Mutating a minibinder against an ABM domain-containing protein

The target is an ABM domain-containing protein from Bacillales.

Target sequence: MFVITNTLKVEKGNEEKVLARFERLGGIEETPGFILLNVLKTRGTKEYDEFTIFSKWESKEAHDQWTKTESFRQSHRGERSEYVLDFGIAFYDVVAEKAGTGKSPQDAI

Starting binder sequence: SLRDKIVDLFYQNFPYALPGYSEEDYYKMADIAIDDIKELKEKGIDDEESFAEALQKAGLKFMKELRASQ

Folding the sequences together gives this model.
Amino acid sequence: MFVITNTLKVEKGNEEKVLARFERLGGIEETPGFILLNVLKTRGTKEYDEFTIFSKWESKEAHDQWTKTESFRQSHRGERSEYVLDFGIAFYDVVAEKAGTGKSPQDAI
Amino acid sequence: SLRDKIVDLFYQNFPYALPGYSEEDYYKMADIAIDDIKELKEKGIDDEESFAEALQKAGLKFMKELRASQ
């Protein structure tokens, strides 16, 4: 399994724009080899907001094929993400995993 | 072409950092990155992390140039 992250430094006041772009990834759930995506907000930052977009795939090939789809290209249309001031990338192989099978806390009585 | 391949690598490496940038913007970023990519290839360096680093540098330079032009 393969993980890619993009870590974004974002001008304060633009979280809604970050989340709107995430919502535009409609259809990614149906992409072959897609497993999950999280938008992680770093806690305690002062000068900017920081987000890590973490996505997990069966393989890097599956991820790269997604970036070639019309759905991906359409999700990238619109105004530039100029609120992104800096960004980084990391690639990971998943070498171990534990998945939760726990139940939600019981609903209120 | 190498230029086309570099654009593809921008989409593959930074799918979440560069949305809304036009295809023209991606080619301008590729033009900034292309000499660094050629240098890496000339040195026999072809790992994806080294290419991603070069592309990140070019993308950030392009963003700074856009801001300076406003």

Every structure described here, and every gain, loss or lack of change, is a computational estimate rather than a measurement.

Round 1. What does the loop mutation P19A do to the starting binder?

Result: It is predicted to strengthen binding. Pro19 rests against the target's Arg21, His76 and Ser81. Alanine keeps the Arg21 contact and the backbone hydrogen bonds to Ser81 but leaves His76, which the binder's Tyr26 now touches and hydrogen-bonds. Removing the proline ring may let the loop settle differently, outweighing losses such as the bond from binder Ala17 to target Ser81. This design becomes the reference, the best so far, on which further mutations are made and judged.

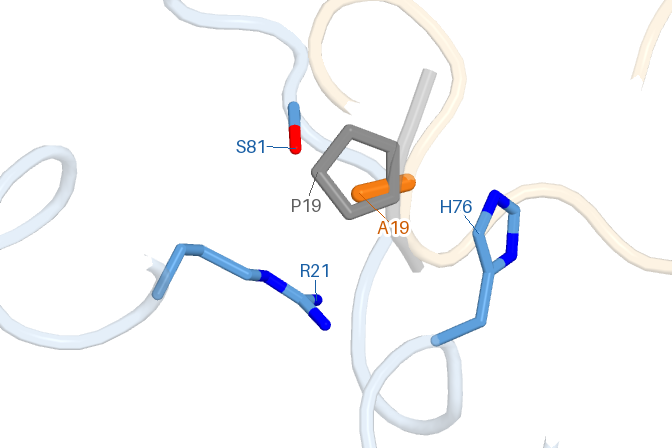
P19A beside target Arg21, His76 and Ser81, with the old side chain gray, the new one orange and target residues blue. Dashes in these pictures mark polar contacts in a single prediction; the text counts only contacts that most of the models share.

Round 2. What happens when D25E lengthens an acidic side chain in the binder's second helix?

Result: Predicted binding is about the same. Glutamate forms a salt bridge with the target's Arg80 just as aspartate does, probably because the long, flexible arginine can meet either. The reference keeps Asp25.

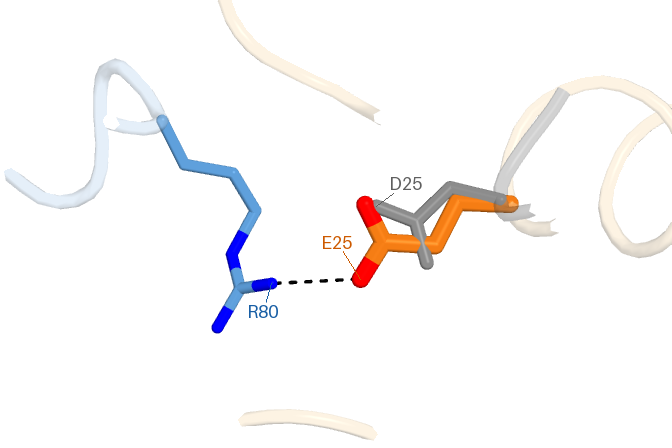
D25E next to target Arg80.

Round 3. How does G20N, which adds a polar side chain to the binder's loop, fare?

Result: It comes out behind in the prediction and is dropped. Gly20 makes a backbone-to-backbone hydrogen bond with the target's His76. Asparagine gives this up to lie along target Arg77 through Arg80, bonding to the backbone of Arg77 and Glu79. Glycine allows backbone shapes that are costly for other residues, and the His76 bond may depend on one.

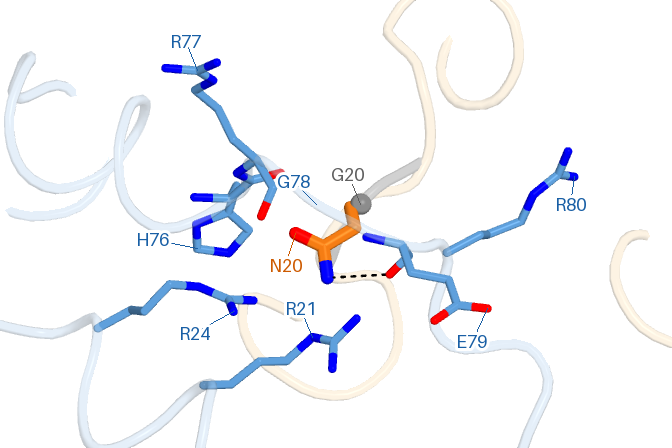
G20N with target Arg21, Arg24 and the stretch from His76 to Arg80.

Round 4. What follows from P15T in the same loop?

Result: Predicted binding is much weaker, so Pro15 stays. Its ring sits against the target's Trp66 and Phe72, whereas threonine touches only Phe72. The binder's Tyr16 also loses Trp66, and its Asn13 loses a backbone hydrogen bond to target Asn6. Proline suits aromatic faces, and here its rigidity probably positions its neighbors too.

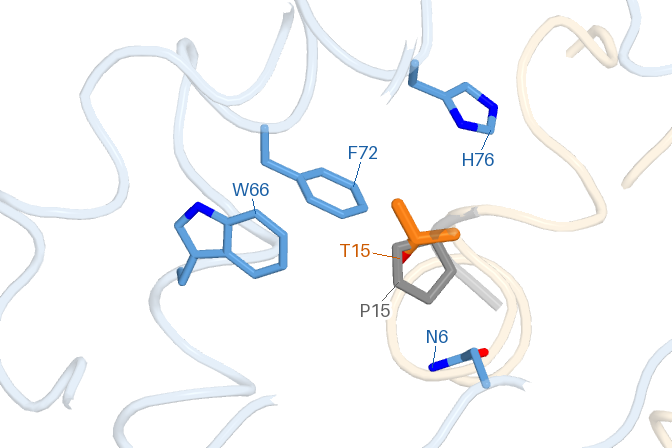
P15T among target Asn6, Trp66, Phe72 and His76.

Round 5. What if F14L in the loop is combined with Y26H in the second helix?

Result: The pair is computed to be strongly unfavorable and is discarded. Leucine retains Phe14's contacts with target Phe87 and Ile89, though without an aromatic ring. Histidine still touches target His76 but lacks Tyr26's hydrogen bond to it. The binder's Ala19 also loses its bond to the backbone of target Ser81. Either mutation, or both, could be responsible.

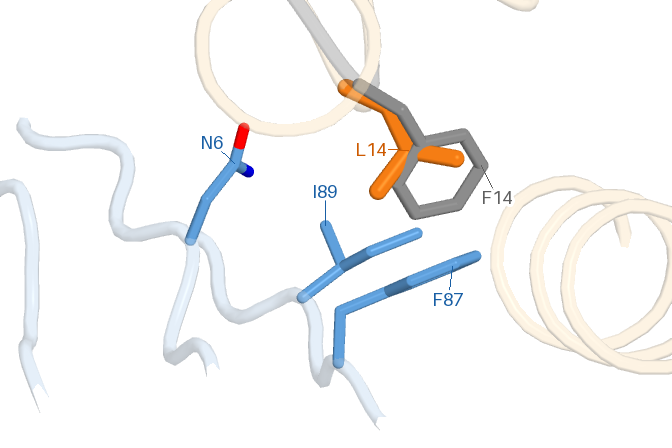
F14L near target Asn6, Phe87 and Ile89.

Round 6. What is the effect of Q56K, which adds a positive charge to the third helix?

Result: The prediction is essentially unchanged. Like glutamine, lysine lies against the target's Phe87 and hydrogen-bonds to its backbone. The new charge forms no salt bridge, and the mutation is not carried forward.

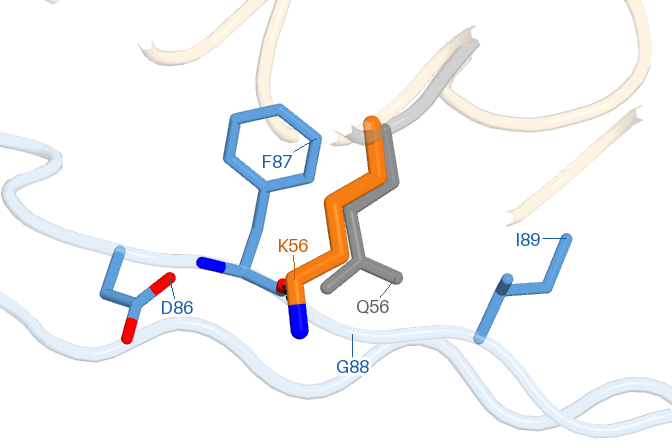
Q56K alongside the target strand from Asp86 to Ile89.

Round 7. How does the loop respond to A17I together with G20Q?

Result: The modelled interface deteriorates sharply, and neither mutation is kept. Ala17 touches only the target's Phe87, while isoleucine also reaches Asn6 and Leu8. Glutamine abandons Gly20's bond to target His76 and engages Arg21, Ser81, Tyr83 and Val84. The binder's Ala19 loses its own hold on Arg21 and Ser81, suggesting that the new contacts come at the price of a displaced loop.

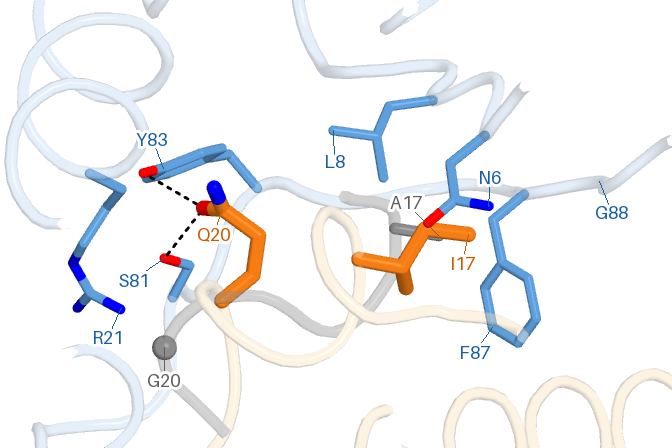
G20Q and A17I, with the old binder laid onto the new pose, near target Asn6, Leu8, Arg21, Ser81, Tyr83 and Phe87.

Round 8. What does A17V do on its own?

Result: It is predicted to weaken binding, so Ala17 remains. Valine keeps target Phe87 and adds Asn6 and Leu8, but the binder's Tyr26 no longer rests against target His76. A branched side chain may nudge the loop out of place even as it touches more of the target.

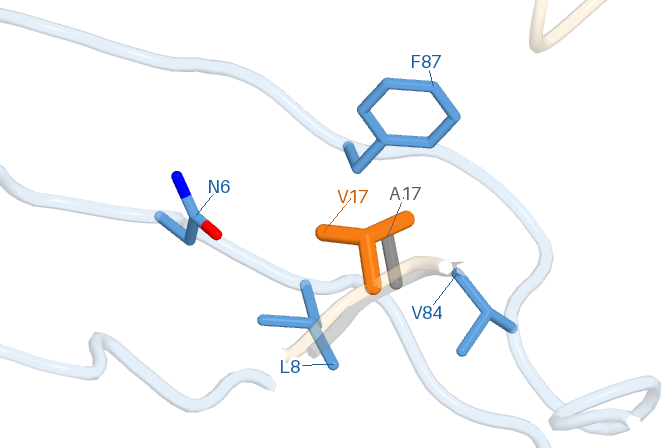
A17V among target Asn6, Leu8, Val84 and Phe87.

Round 9. What comes of pairing K5E in the first helix with Q56R in the third?

Result: The pair comes out ahead in the prediction, and both join P19A in the reference. Binder position 5 has no lasting target contact before or after. Arg56 stays against target Phe87 and trades glutamine's hydrogen bond to that backbone for a salt bridge with target Asp86. The binder's Arg67 also gains a salt bridge to target Glu11. Charge pairing is a plausible explanation, but neither mutation is tested alone.

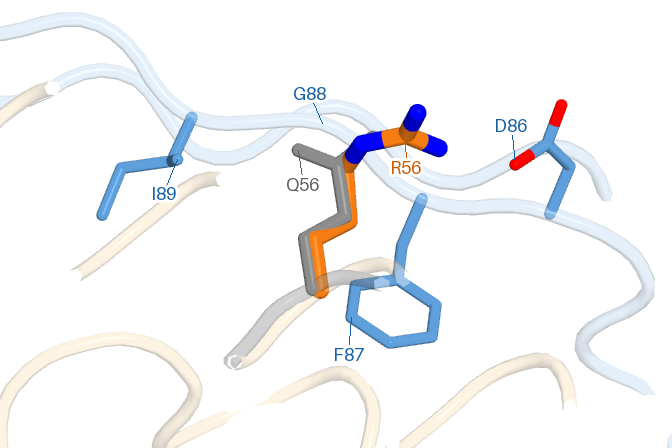
Q56R beside target Asp86, Phe87, Gly88 and Ile89.

Round 10. How does K64R in the third helix compare with the reference?

Result: It is computed to be neutral and is not adopted. Neither lysine nor arginine holds steadily to the target here. The salt bridge between binder Arg67 and target Glu11 disappears at no evident cost, which suggests that it contributes little.

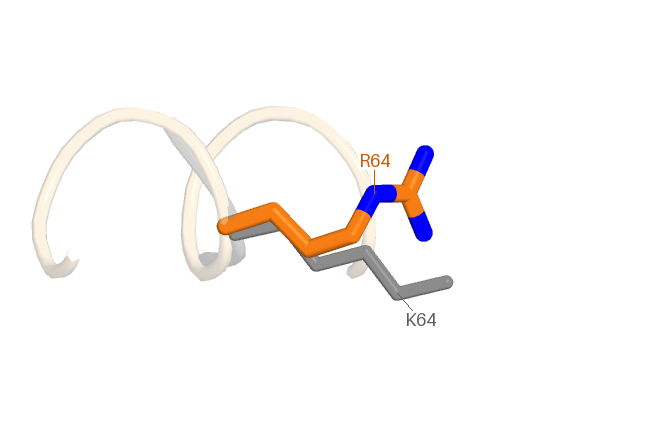
K64R, with no target residue close enough to draw.

Round 11. What happens with Y16R in the loop and Y26F in the second helix?

Result: Predicted binding is far weaker, and both tyrosines stay. Tyr16 nestles among the target's Asn6, Leu8, Ile53 and Trp66. Of these, arginine keeps only Ile53, turning to target Leu25 and Ser81 instead. A charged group probably suits this largely nonpolar patch poorly. Phe26 also lacks the hydroxyl needed for the hydrogen bond to target His76, so the loss cannot be assigned to one mutation.

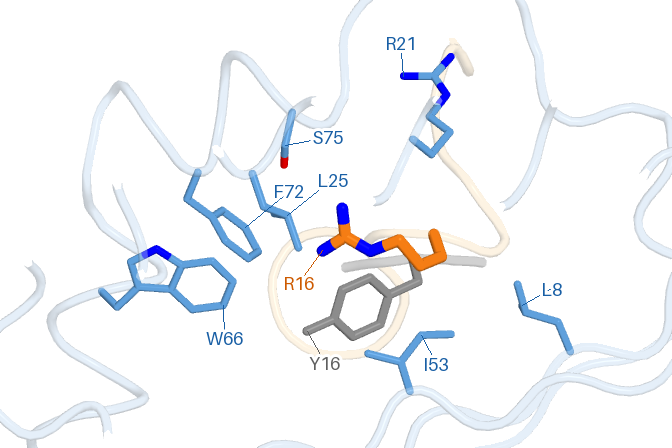
Y16R surrounded by target residues including Leu8, Leu25, Ile53 and Trp66.

Round 12. What does a long, charged side chain do in the loop, as in A17K?

Result: It falls far behind in the prediction and is set aside. Lysine adds target Leu8 and Val84 to alanine's Phe87 contact, bringing a charged residue into nonpolar company. The binder's Tyr26 loses target His76 altogether, and binder Glu48 comes near the like-charged target Asp64. Together with valine and isoleucine, this suggests that position 17 needs to stay small.

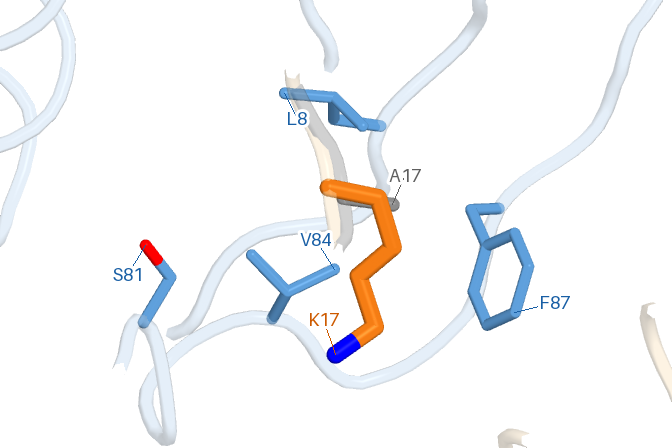
A17K with target Leu8, Ser81, Val84 and Phe87.

Round 13. How does the loop mutation G20S turn out?

Result: It is predicted to weaken binding greatly, so Gly20 is retained. Serine hydrogen-bonds to target Arg21 and the Glu79 backbone and touches Arg80. However, target His76 loses both the backbone bond from glycine and its contact with binder Tyr26. Every replacement tried at position 20 breaks that backbone bond, supporting the idea that the loop's shape depends on glycine.

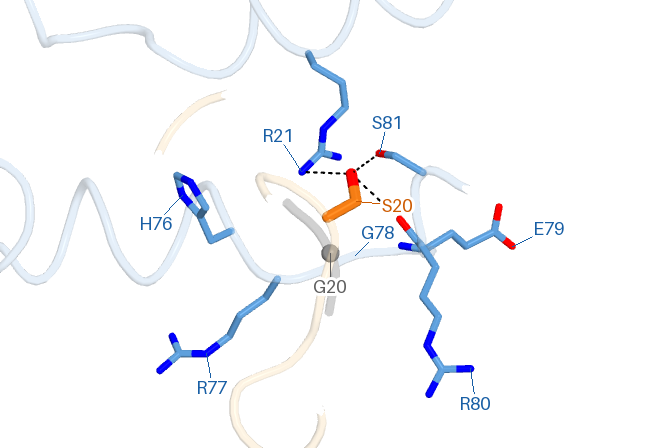
G20S near target Arg21 and the segment from His76 to Ser81.

Round 14. What about S69A, at the end of the third helix?

Result: Predicted binding holds level, and the reference is unchanged. Neither serine nor alanine has a persistent target partner. Binder Arg67 again loses its salt bridge to target Glu11 without apparent penalty.

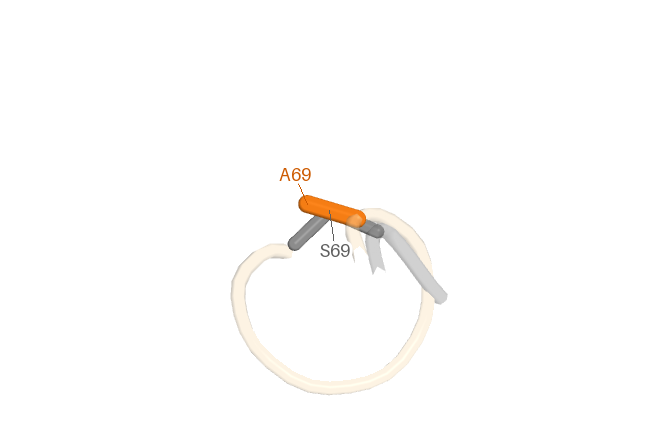
S69A, with no target residue within drawing range.

Round 15. What happens when R67K exchanges one basic residue for another in that helix?

Result: The computed effect is neutral, and Arg67 stays. Arginine pairs with target Glu11 and hydrogen-bonds to the Glu82 backbone, whereas lysine only grazes target Glu82 and Leu85. These polar links may be worth little because water competes for them at the edge of the interface.

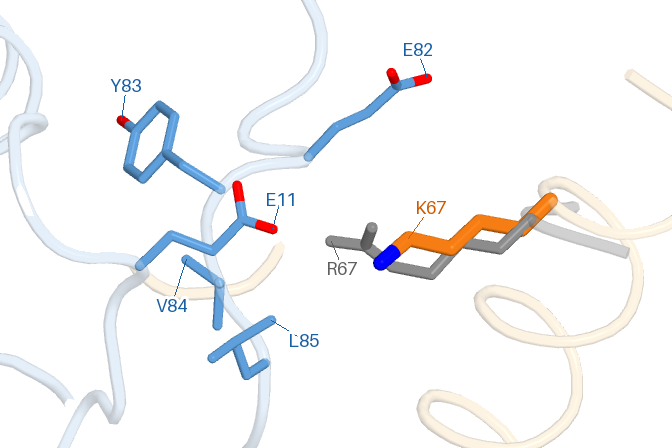
R67K with target Glu11 and the stretch from Glu82 to Leu85.

Round 16. How do N13H in the first helix and Y21F in the loop fare together?

Result: They are computed to be highly unfavorable and are left behind. Histidine preserves Asn13's backbone bond to target Asn6 and its contact with Ile89, and adds Phe91. Phenylalanine leans on target Arg80 as Tyr21 does. The link from binder Arg67 to target Glu11 is lost, but that also happens in neutral rounds. The contacts do not explain this result.

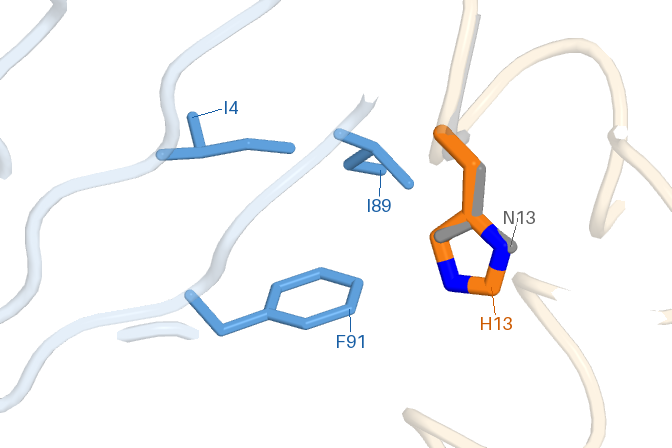
N13H beside target Ile4, Ile89 and Phe91.

Round 17. What does reversing a charge in the third helix with K61E do?

Result: The prediction stays about even, and Lys61 is kept. Neither side chain settles against the target, so the charge here seems unimportant. The bridge from binder Arg67 to target Glu11 drops out once more.

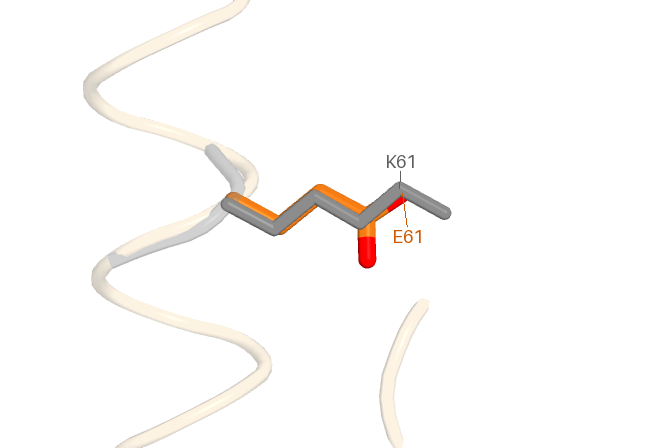
K61E, with no target residue near enough to show.

The best design overall is the reference from round 9, carrying K5E, P19A and Q56R. Its predicted binding is far stronger than that of the starting binder, and its interface is modelled with confidence.

Final binder sequence: SLRDEIVDLFYQNFPYALAGYSEEDYYKMADIAIDDIKELKEKGIDDEESFAEALRKAGLKFMKELRASQ

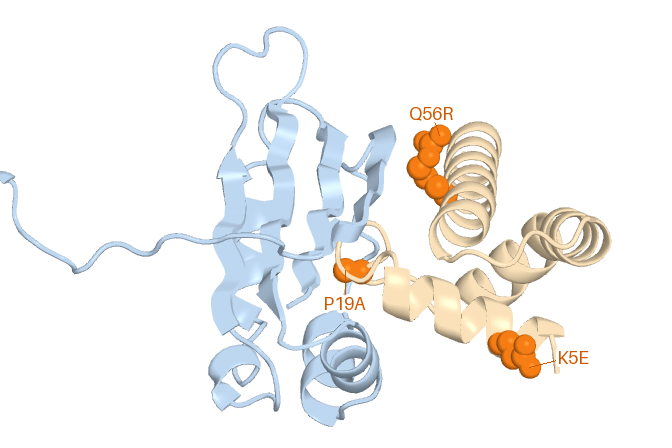
The final complex, with the target pale blue, the binder pale orange and the side chains that differ from the start as orange spheres.

What does this target want from a binder? The predictions favor a closely fitted loop with rings along its first part: Phe14 against target Phe87 and Ile89, Pro15 against Trp66 and Phe72, and Tyr16 among Asn6, Leu8, Ile53 and Trp66. Of these, only Pro15 is tested alone. Further along they favor small residues, with alanine at binder positions 17 and 19 and glycine at 20, so that the backbone can bond to target Ser81 and His76. The binder's Tyr26 adds a hydrogen bond to His76 that appears worth keeping.

On the binder's third helix, the favored design sets nonpolar Ala52, Leu60 and Met63 against the target strand bearing Phe87, Ile89 and Phe91. Binder Arg56, introduced together with Glu5, pairs with target Asp86, whereas lysine at 56 brings no predicted gain. Either acidic residue serves at binder position 25 opposite target Arg80, and the mutations tried at 61, 64, 67 and 69 make little difference.

The predictions argue against larger side chains at binder positions 17 and 20, even when they add contacts, and against threonine at 15. They also disfavor the pairs F14L with Y26H, Y16R with Y26F, and N13H with Y21F. Preserving the loop's shape and its hold on target His76 appears to matter more than touching more of the target.